User: What is the target, and where does this antibody Fv meet it?

Target: MNTKLNTWIQKHNLDLQWFQEASKFPSYQVQKLLDDPQYKPDGTTMRIVLSIVKKKEDTAKLSDFWDV

Starting design: VH: EVQLVQSGAEVKKPGESLKISCKGSGYTFTDYELGWVRQMPGKGLEWMGIIWIEYSYTRYSPSFQGQVTISADKSITTAYLQWSSLKASDTAMYYCARVGFTPPPGFDHWGQGTLVTVSS VL: DIVMTQTPLSSPVTLGQPASISCRSSQSLLLTKEFTSLYWLQQRPGQPPRLLIYEASNRFSGVPDRFSGSGAGTDFTLKISRVEAEDVGVYYCMQDYEDPYTFGGGTKVEIK

The two are predicted to dock like this:
Amino acid sequence: MNTKLNTWIQKHNLDLQWFQEASKFPSYQVQKLLDDPQYKPDGTTMRIVLSIVKKKEDTAKLSDFWDV
Amino acid sequence: EVQLVQSGAEVKKPGESLKISCKGSGYTFTDYELGWVRQMPGKGLEWMGIIWIEYSYTRYSPSFQGQVTISADKSITTAYLQWSSLKASDTAMYYCARVGFTPPPGFDHWGQGTLVTVSS
Amino acid sequence: DIVMTQTPLSSPVTLGQPASISCRSSQSLLLTKEFTSLYWLQQRPGQPPRLLIYEASNRFSGVPDRFSGSGAGTDFTLKISRVEAEDVGVYYCMQDYEDPYTFGGGTKVEIK
């Protein structure tokens, strides 16, 4: 249902539009990242997401969002 | 100063095991990923795989999956590339390289290389 | 796997003259609107590779401004505006858009 990333976005009082603008990913990629708990992105995608999240939570780690 | 120092050249016979090393210094080792790249004699570069050091999480090129093991020891800031049974076709130069997270990304620092020669 | 095709295989150049190296990927390397997963590496004779250009067009720290990268999508170019003796070596393009990371076949730059 929800990914850990989607839950994180809600906890920080952010939304879909914020993530779309911050990431610049195409809509299908954003949908997978937020709504598909079985989606396992490539390492480069994970690095981009982590860089975005760290702008709001400097101590965020990769393991907060994916089983690594 | 960021440095990646690799172990010395190796001469081996087919069937022998080998573990070569890459020691990082001048940066926080666990904050970066470290990749291994093969260069066969007179040939180009091939990505073998990468380890996300903090998590001990490895990804391999399909061409090398099951052929080598990538690992790291955080306590001595050292990554490893390991074969259980070498083949003559493993004769090559092997480089380690660090991957930056955000600008500048990519393989931003490289080790000096480890020459591995496998011959009967 | 993303195939990276470099041309030419060899580029003999007179000192002080320009060199231009092409790299073509089998699919777009544009990962986001602002991120292109394309890099240029230089390997001088007997040395490890070193990073020259990241994200298609950004010079890495310490890289002289005679090196420039350009291109988008699937077609990329590395230019050396005035080739110097220390520029002799093999140049590789590389992608990290997806696993496995792949390299072009290399372009040898040499002085004629």
């Amino acid at each position: 249902m929800n990914t850990k990333l989607n839950t994180w976005i809600q906890k920080h009082n952010l939304d879909l539009q914020w993530f779309q603008e911050a990431s610049k990913f195409p809509s299908y990629q954003v949908q997978k990242l937020l709504d598909d708990p079985q989606y396992k992105p490539d390492g480069t995608t994970m690095r981009i997401v982590l860089s975005i999240v760290k702008k709001k939570e400097d101590t965020a780690k990769l393991s907060d969002f994916w089983d690594v | 100063e960021v440095q990646l120092v690799q172990s010395g050249a190796e001469v081996k016979k087919p069937g022998e095991s080998l573990k070569i090393s890459c020691k990082g210094s001048g940066y926080t080792f666990t904050d970066y990923e470290l990749g291994w790249v093969r260069q066969m004699p007179g040939k180009g570069l091939e990505w073998m795989g990468i380890i996300w050091i903090e998590y001990s999480y490895t990804r391999y090129s399909p061409s090398f999956q099951g052929q080598v093991t990538i690992s790291a020891d955080k306590s001595i800031t050292t990554a490893y590339l390991q074969w259980s049974s070498l083949k003559a076709s493993d004769t090559a130069m092997y480089y380690c390289a660090r991957v930056g997270f955000t600008p500048p990304p990519g393989f931003d620092h490289w080790g000096q290389g480890t020459l591995v020669t496998v011959s009967s | 796997d993303i195939v990276m095709t470099q041309t030419p295989l060899s580029s003999p150049v007179t000192l002080g003259q320009p060199a231009s190296i092409s790299c073509r990927s089998s699919q777009s390397l544009l990962l986001t609107k602002e991120f292109t997963s394309l890099y240029w590496l230089q390997q001088r004779p007997g040395q490890p590779p070193r990073l020259l250009i990241y994200e298609a067009s950004n010079r890495f720290s310490g890289v002289p401004d005679r090196f420039s990268g350009s291109g988008a999508g699937t077609d990329f170019t590395l230019k050396i505006s005035r080739v110097e003796a220390e520029d002799v070596g093999v140049y590789y393009c590389m992608q990290d858009y997806e696993d496995p990371y792949t390299f072009g076949g290399g372009t040898k730059v040499e002085i004629k």

Expert: It is an XRE family transcriptional regulator from Bacillaceae, or possibly one domain of it. The site spans a largely helical stretch from D42 to K54, a loop around K24 and F25, and K61 to S63 with V68.

Everything described here, structure or outcome, is a model's expectation rather than a measurement, and real binding may differ. H: and L: mark the binder's heavy and light chains, unprefixed residues are the target's, and numbering is sequential along each chain.

User: How does H:W52S + H:Y57E + L:T32D compare with the start?

Expert: It comes out behind in the prediction. In the parent sequence, meaning the best design so far, H:W52 rests against G43, M46 and L62, H:Y57 against V68, and L:T32 against K24 and F25. The variant cannot be placed reliably, so its contacts are unknown.

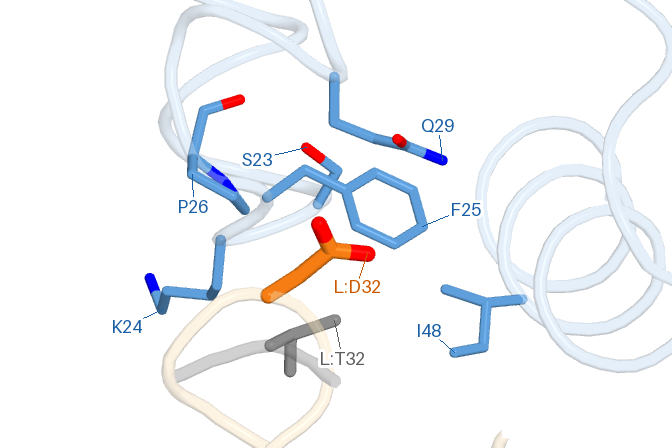
L:T32D is overlaid on the earlier pose near K24 and F25, with the old side chain gray, the new one orange and target residues blue. In every panel, a dashed line is a polar contact in that particular model; only those that persist from model to model count as bonds in the text.

User: What about H:T102Y?

Expert: It is superior by the score and becomes the parent sequence. Threonine has no stable target contact, while tyrosine just reaches S51. Extra reach may help, though so faint a contact explains little.

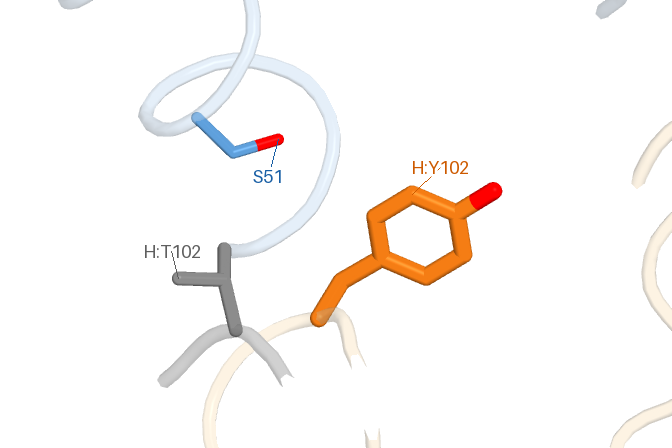
H:T102Y is shown with S51.

User: And H:E33A + H:Y57F + L:T32I?

Expert: That comes out far behind, with no dependable pose. Alanine cannot make H:E33's salt bridge to R47, a plausible cost, but the side chains facing V68 and the K24 loop change too.

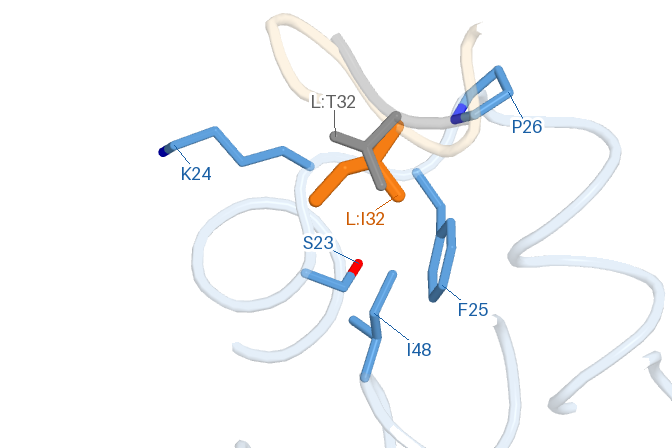
L:T32I is laid onto the earlier pose beside K24 and F25.

User: What does L:T32S + L:K33S do?

Expert: By the score, it is inferior. L:S32 still lies against K24 and F25, and L:S33 retains the backbone hydrogen bond to K24. However, the lysine's packing against K24 disappears, as does a contact between H:W52 and R47. The smaller side chains may give a looser fit.

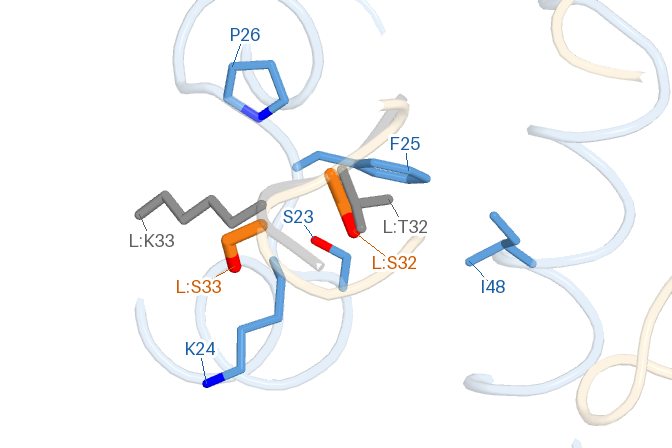
L:T32S + L:K33S appears with K24, F25 and P26.

User: How about L:T32N + L:K33P + L:E34S?

Expert: The prediction puts it far behind and finds no reliable placement. All the original residues contact K24. Proline restricts the backbone and lacks an amide hydrogen, so it may disturb L:K33's backbone pairing, but its effect is not isolated.

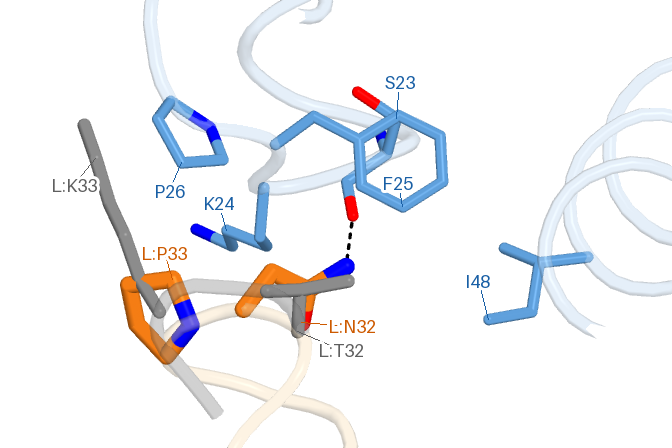
L:T32N + L:K33P is drawn with S23 through P26.

User: What happens with H:Y57V + L:T32I + L:F35L?

Expert: It is far inferior by the score. The parent sequence sets H:Y57 against V68, L:T32 against K24 and F25, and L:F35 against T44 and I48. The new pose is too uncertain to show which replacement matters.

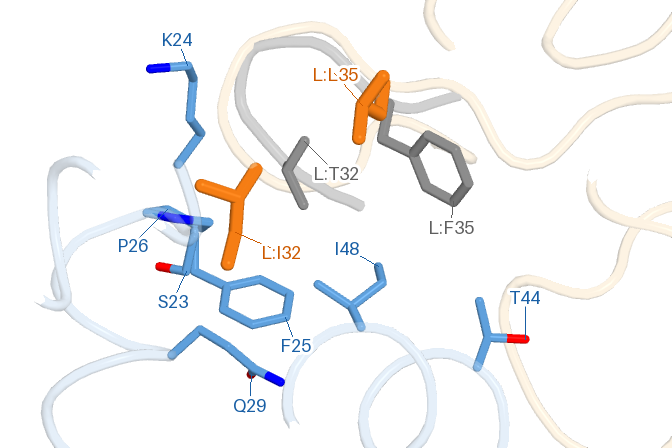
L:T32I + L:F35L is overlaid on the earlier pose near K24, F25, T44 and I48.

User: And H:Y55E + H:Y102D + L:F35I?

Expert: This variant comes out far ahead, and all its edits enter the parent sequence. H:E55 keeps the tyrosine's hydrogen bond to the L62 backbone and adds bonds to the backbone and side chain of S63. A carboxylate is well suited to accepting such bonds. H:D102 only grazes S51 and K55, L:I35 keeps I48 but gives up T44, and H:W52 gains L50. The new hydrogen bonds are a likely contributor, though this variant cannot separate the edits.

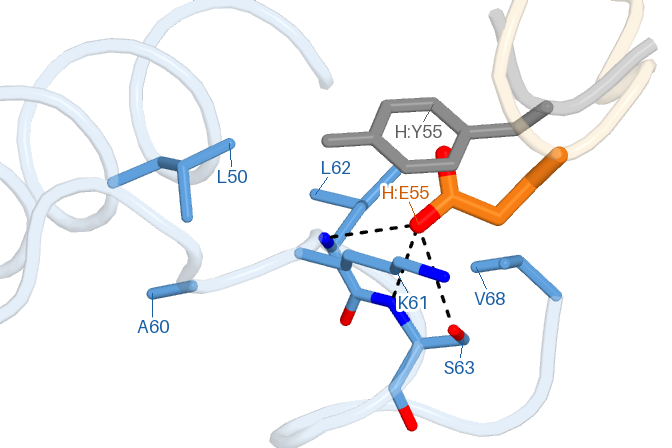
H:Y55E is shown with K61, L62, S63 and V68.

User: How does H:V99Y + H:D102Y fare?

Expert: It comes out ahead, and both edits carry forward. H:Y99 lies against R47, as valine does, while H:Y102 replaces glancing contacts with packing against R47 and I48. Elsewhere, L:D96 gains a hydrogen bond to T44 and H:E55 loses contact with V68. The rings probably cover this helix more fully.

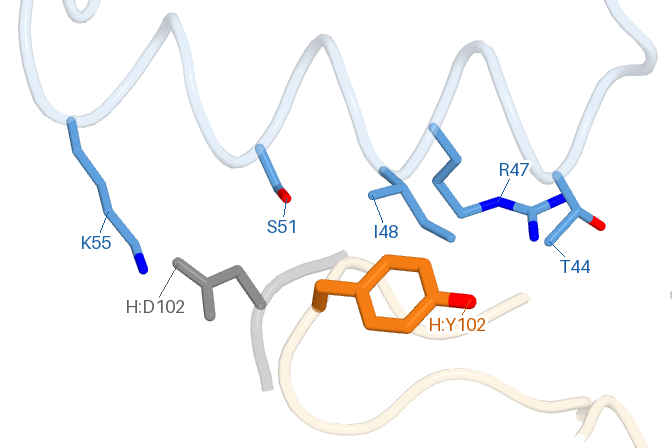
H:D102Y appears with R47, I48 and S51.

User: What about H:F101V?

Expert: It is inferior by the score. Phenylalanine stretches across R47, L50, S51 and K54, whereas valine holds no consistent contact. It seems too short to reach the helix.

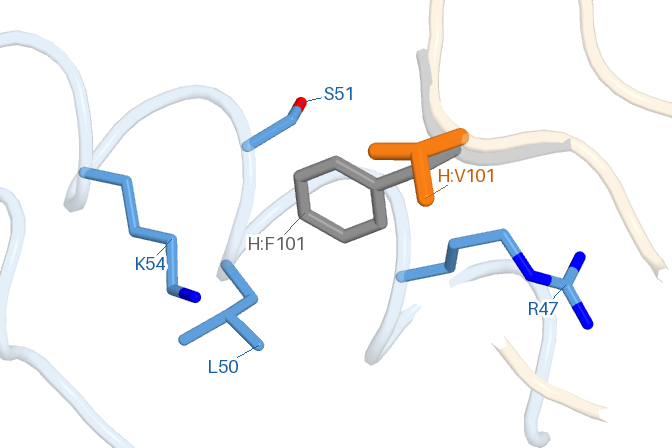
H:F101V is drawn with R47, L50, S51 and K54.

User: And H:E55F?

Expert: That falls far behind in the prediction. The ring sits against L50, K61 and L62, but glutamate's hydrogen bonds to L62 and S63 vanish. H:F101 also loses K54, and L:D96 loses a hydrogen bond to T44. Nonpolar packing appears to be a poor substitute for hydrogen bonding here.

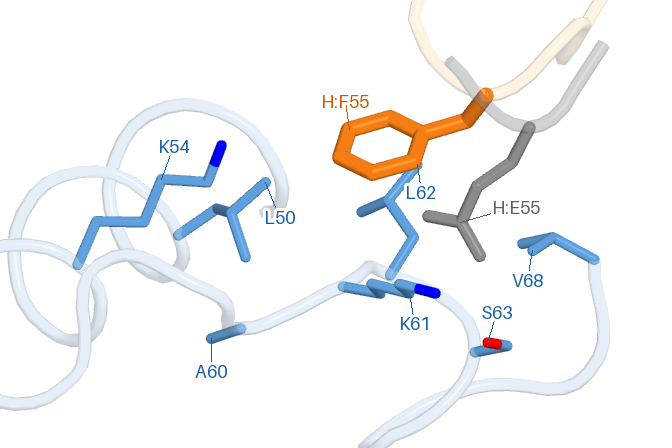
H:E55F is shown with L50, K61, L62 and S63.

User: How does L:T32M + L:Y97N do?

Expert: The score ranks it far inferior, and no trustworthy pose emerges. L:Y97 only brushes D42, while L:T32 nestles against K24 and F25. Methionine might crowd that loop, although either edit could be responsible.

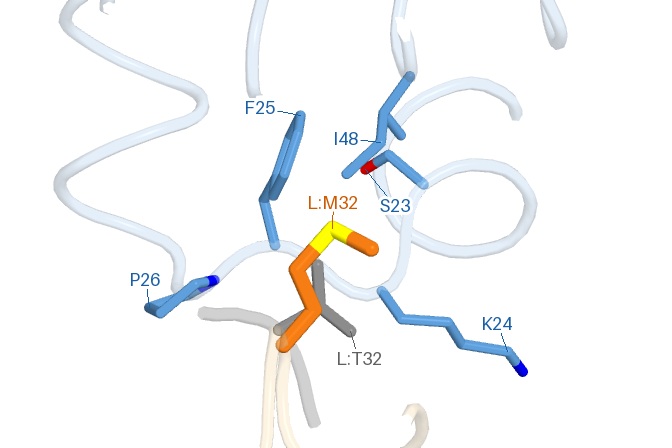
L:T32M appears beside K24 and F25.

User: What about L:T32D alone?

Expert: It comes out far behind. Replacing this threonine is enough to leave the model without a reliable pose. Although K24 is positive, aspartate may be costly because lying against F25 would shield its charge from water.

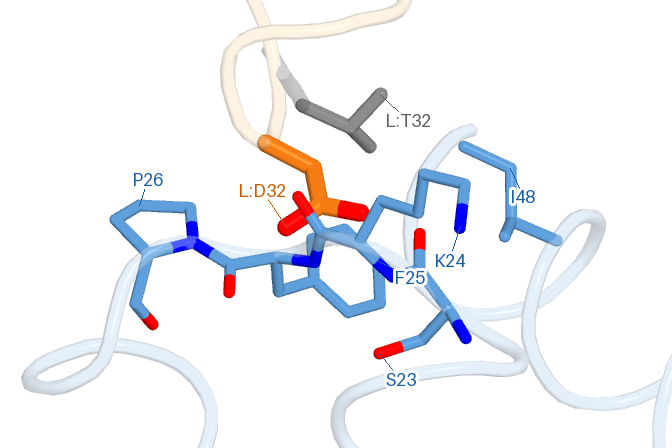
L:T32D is laid onto the earlier pose near K24, F25 and P26.

User: And H:E54W?

Expert: It is far inferior by the score. Glutamate rests against K61, but the variant adopts a different pose, with tryptophan against W18, E21 and A22. The bulky ring may fit the original arrangement poorly or favor a competing patch.

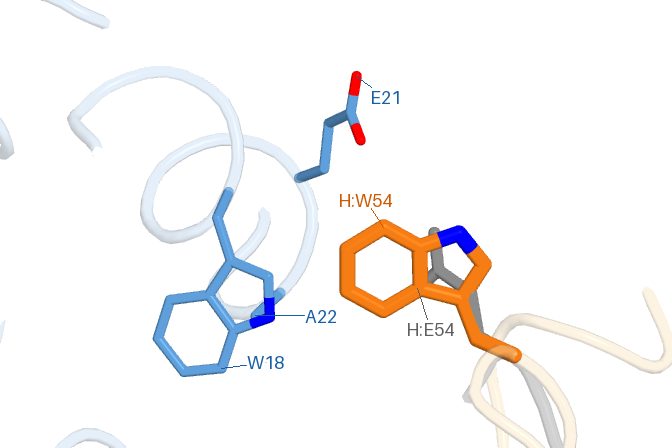
H:E54W is shown with W18, E21 and A22, with the old binder laid onto the new pose.

User: What does H:E55Y + H:F101Y do?

Expert: It lands far behind in the prediction. H:Y55 bonds to the L62 backbone but not to S63, and H:Y101 keeps only R47 of phenylalanine's partners. H:W52 trades L50 for M46, and H:Y57 gains a hydrogen bond to K40. Those gains apparently fail to offset the losses.

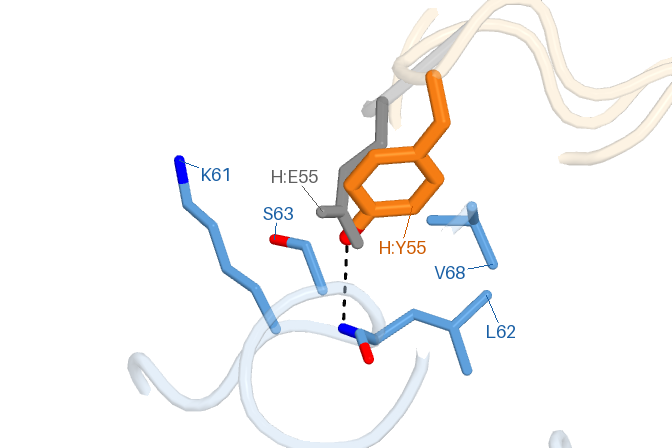
H:E55Y is drawn with L62, S63 and V68.

User: How about H:Y102Q + L:E34Y?

Expert: By the score, it is far inferior. Glutamine merely skims I48 and S51, where tyrosine fits against R47 and I48. L:Y34 still contacts K24 but lacks glutamate's complementary charge. Both changes could contribute.

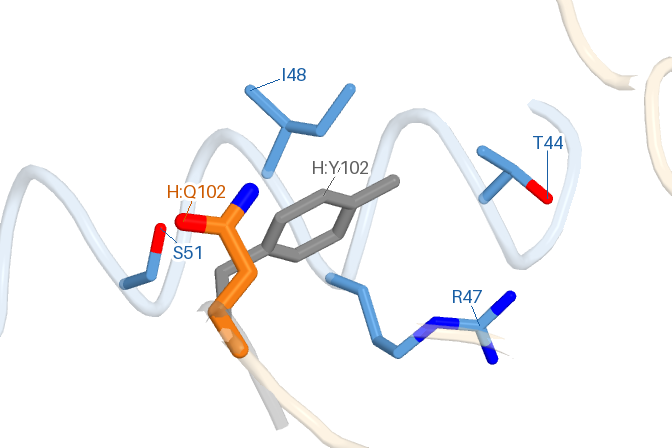
H:Y102Q appears with R47, I48 and S51.

User: And H:F101R + H:Y102H?

Expert: This comes out far behind. Close packing gives way to marginal contacts, arginine's with R47, L50 and L62 and histidine's with R47 and S51. H:E55 regains V68 but loses K61 and its bond to the S63 side chain. Added positive charge near R47 may also hurt.

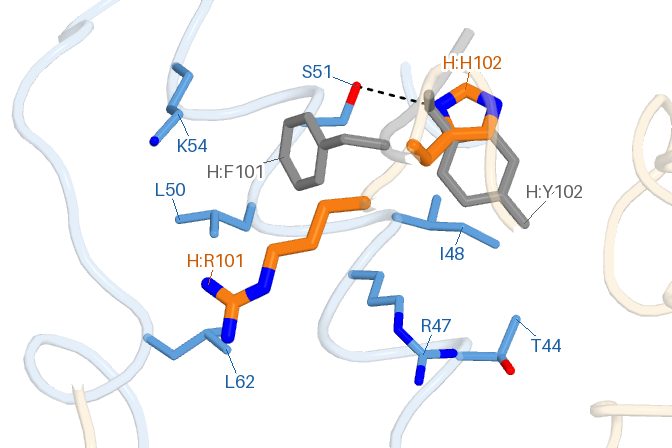
H:F101R + H:Y102H is shown with R47, L50, S51 and L62.

User: What happens with H:Y57V + H:F101L + H:Y102P?

Expert: It is inferior by the score. H:V57 still meets V68, H:L101 retains R47, S51 and K54 but not L50, and H:P102 keeps R47 but not I48. L:E34 gains a salt bridge to K24, while L:D96 loses a hydrogen bond to T44. Smaller nonpolar residues seem to preserve only part of the fit.

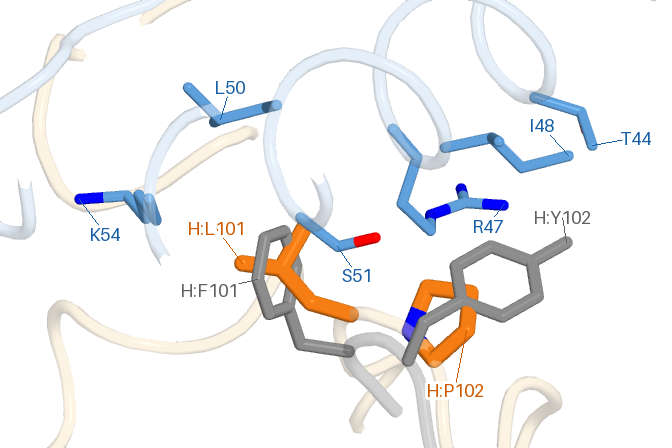
H:F101L + H:Y102P is drawn with R47, I48, L50, S51 and K54.

User: Which design is best overall?

Expert: The one carrying H:Y55E + H:V99Y + H:T102Y + L:F35I relative to the start. It comes out far ahead of the starting design, with a confidently predicted interface.

Its sequence is: VH: EVQLVQSGAEVKKPGESLKISCKGSGYTFTDYELGWVRQMPGKGLEWMGIIWIEESYTRYSPSFQGQVTISADKSITTAYLQWSSLKASDTAMYYCARYGFYPPPGFDHWGQGTLVTVSS VL: DIVMTQTPLSSPVTLGQPASISCRSSQSLLLTKEITSLYWLQQRPGQPPRLLIYEASNRFSGVPDRFSGSGAGTDFTLKISRVEAEDVGVYYCMQDYEDPYTFGGGTKVEIK

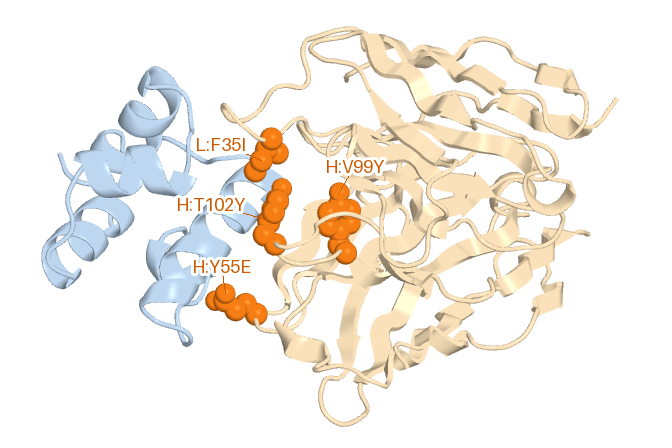
The whole complex shows the target in pale blue and the binder in pale orange, with side chains that differ from the start as orange spheres.

User: What does this target want from a binder?

Expert: The predictions favor surrounding R47 with acids and aromatic rings. H:E33 and L:D96 form salt bridges to it, L:Y101 supplies a hydrogen bond, and H:Y99, H:F101 and H:Y102 lie against it. Single edits support phenylalanine over valine at H:101 and tyrosine over threonine at H:102. Nonpolar contacts extend outward, with H:W52 against L50 and L62, and L:L31 and L:I35 against I48.

At the edges, they favor glutamate at H:55 for hydrogen bonding to L62 and S63, and a small, neutral threonine at L:32 beside L:K33's backbone bond to K24. Every variant replacing that threonine falls behind, though only aspartate is tested alone.

They argue against aspartate at L:32, tryptophan at H:54, an aromatic ring in place of H:E55, and trading the rings at H:101 and H:102 for smaller or more polar side chains.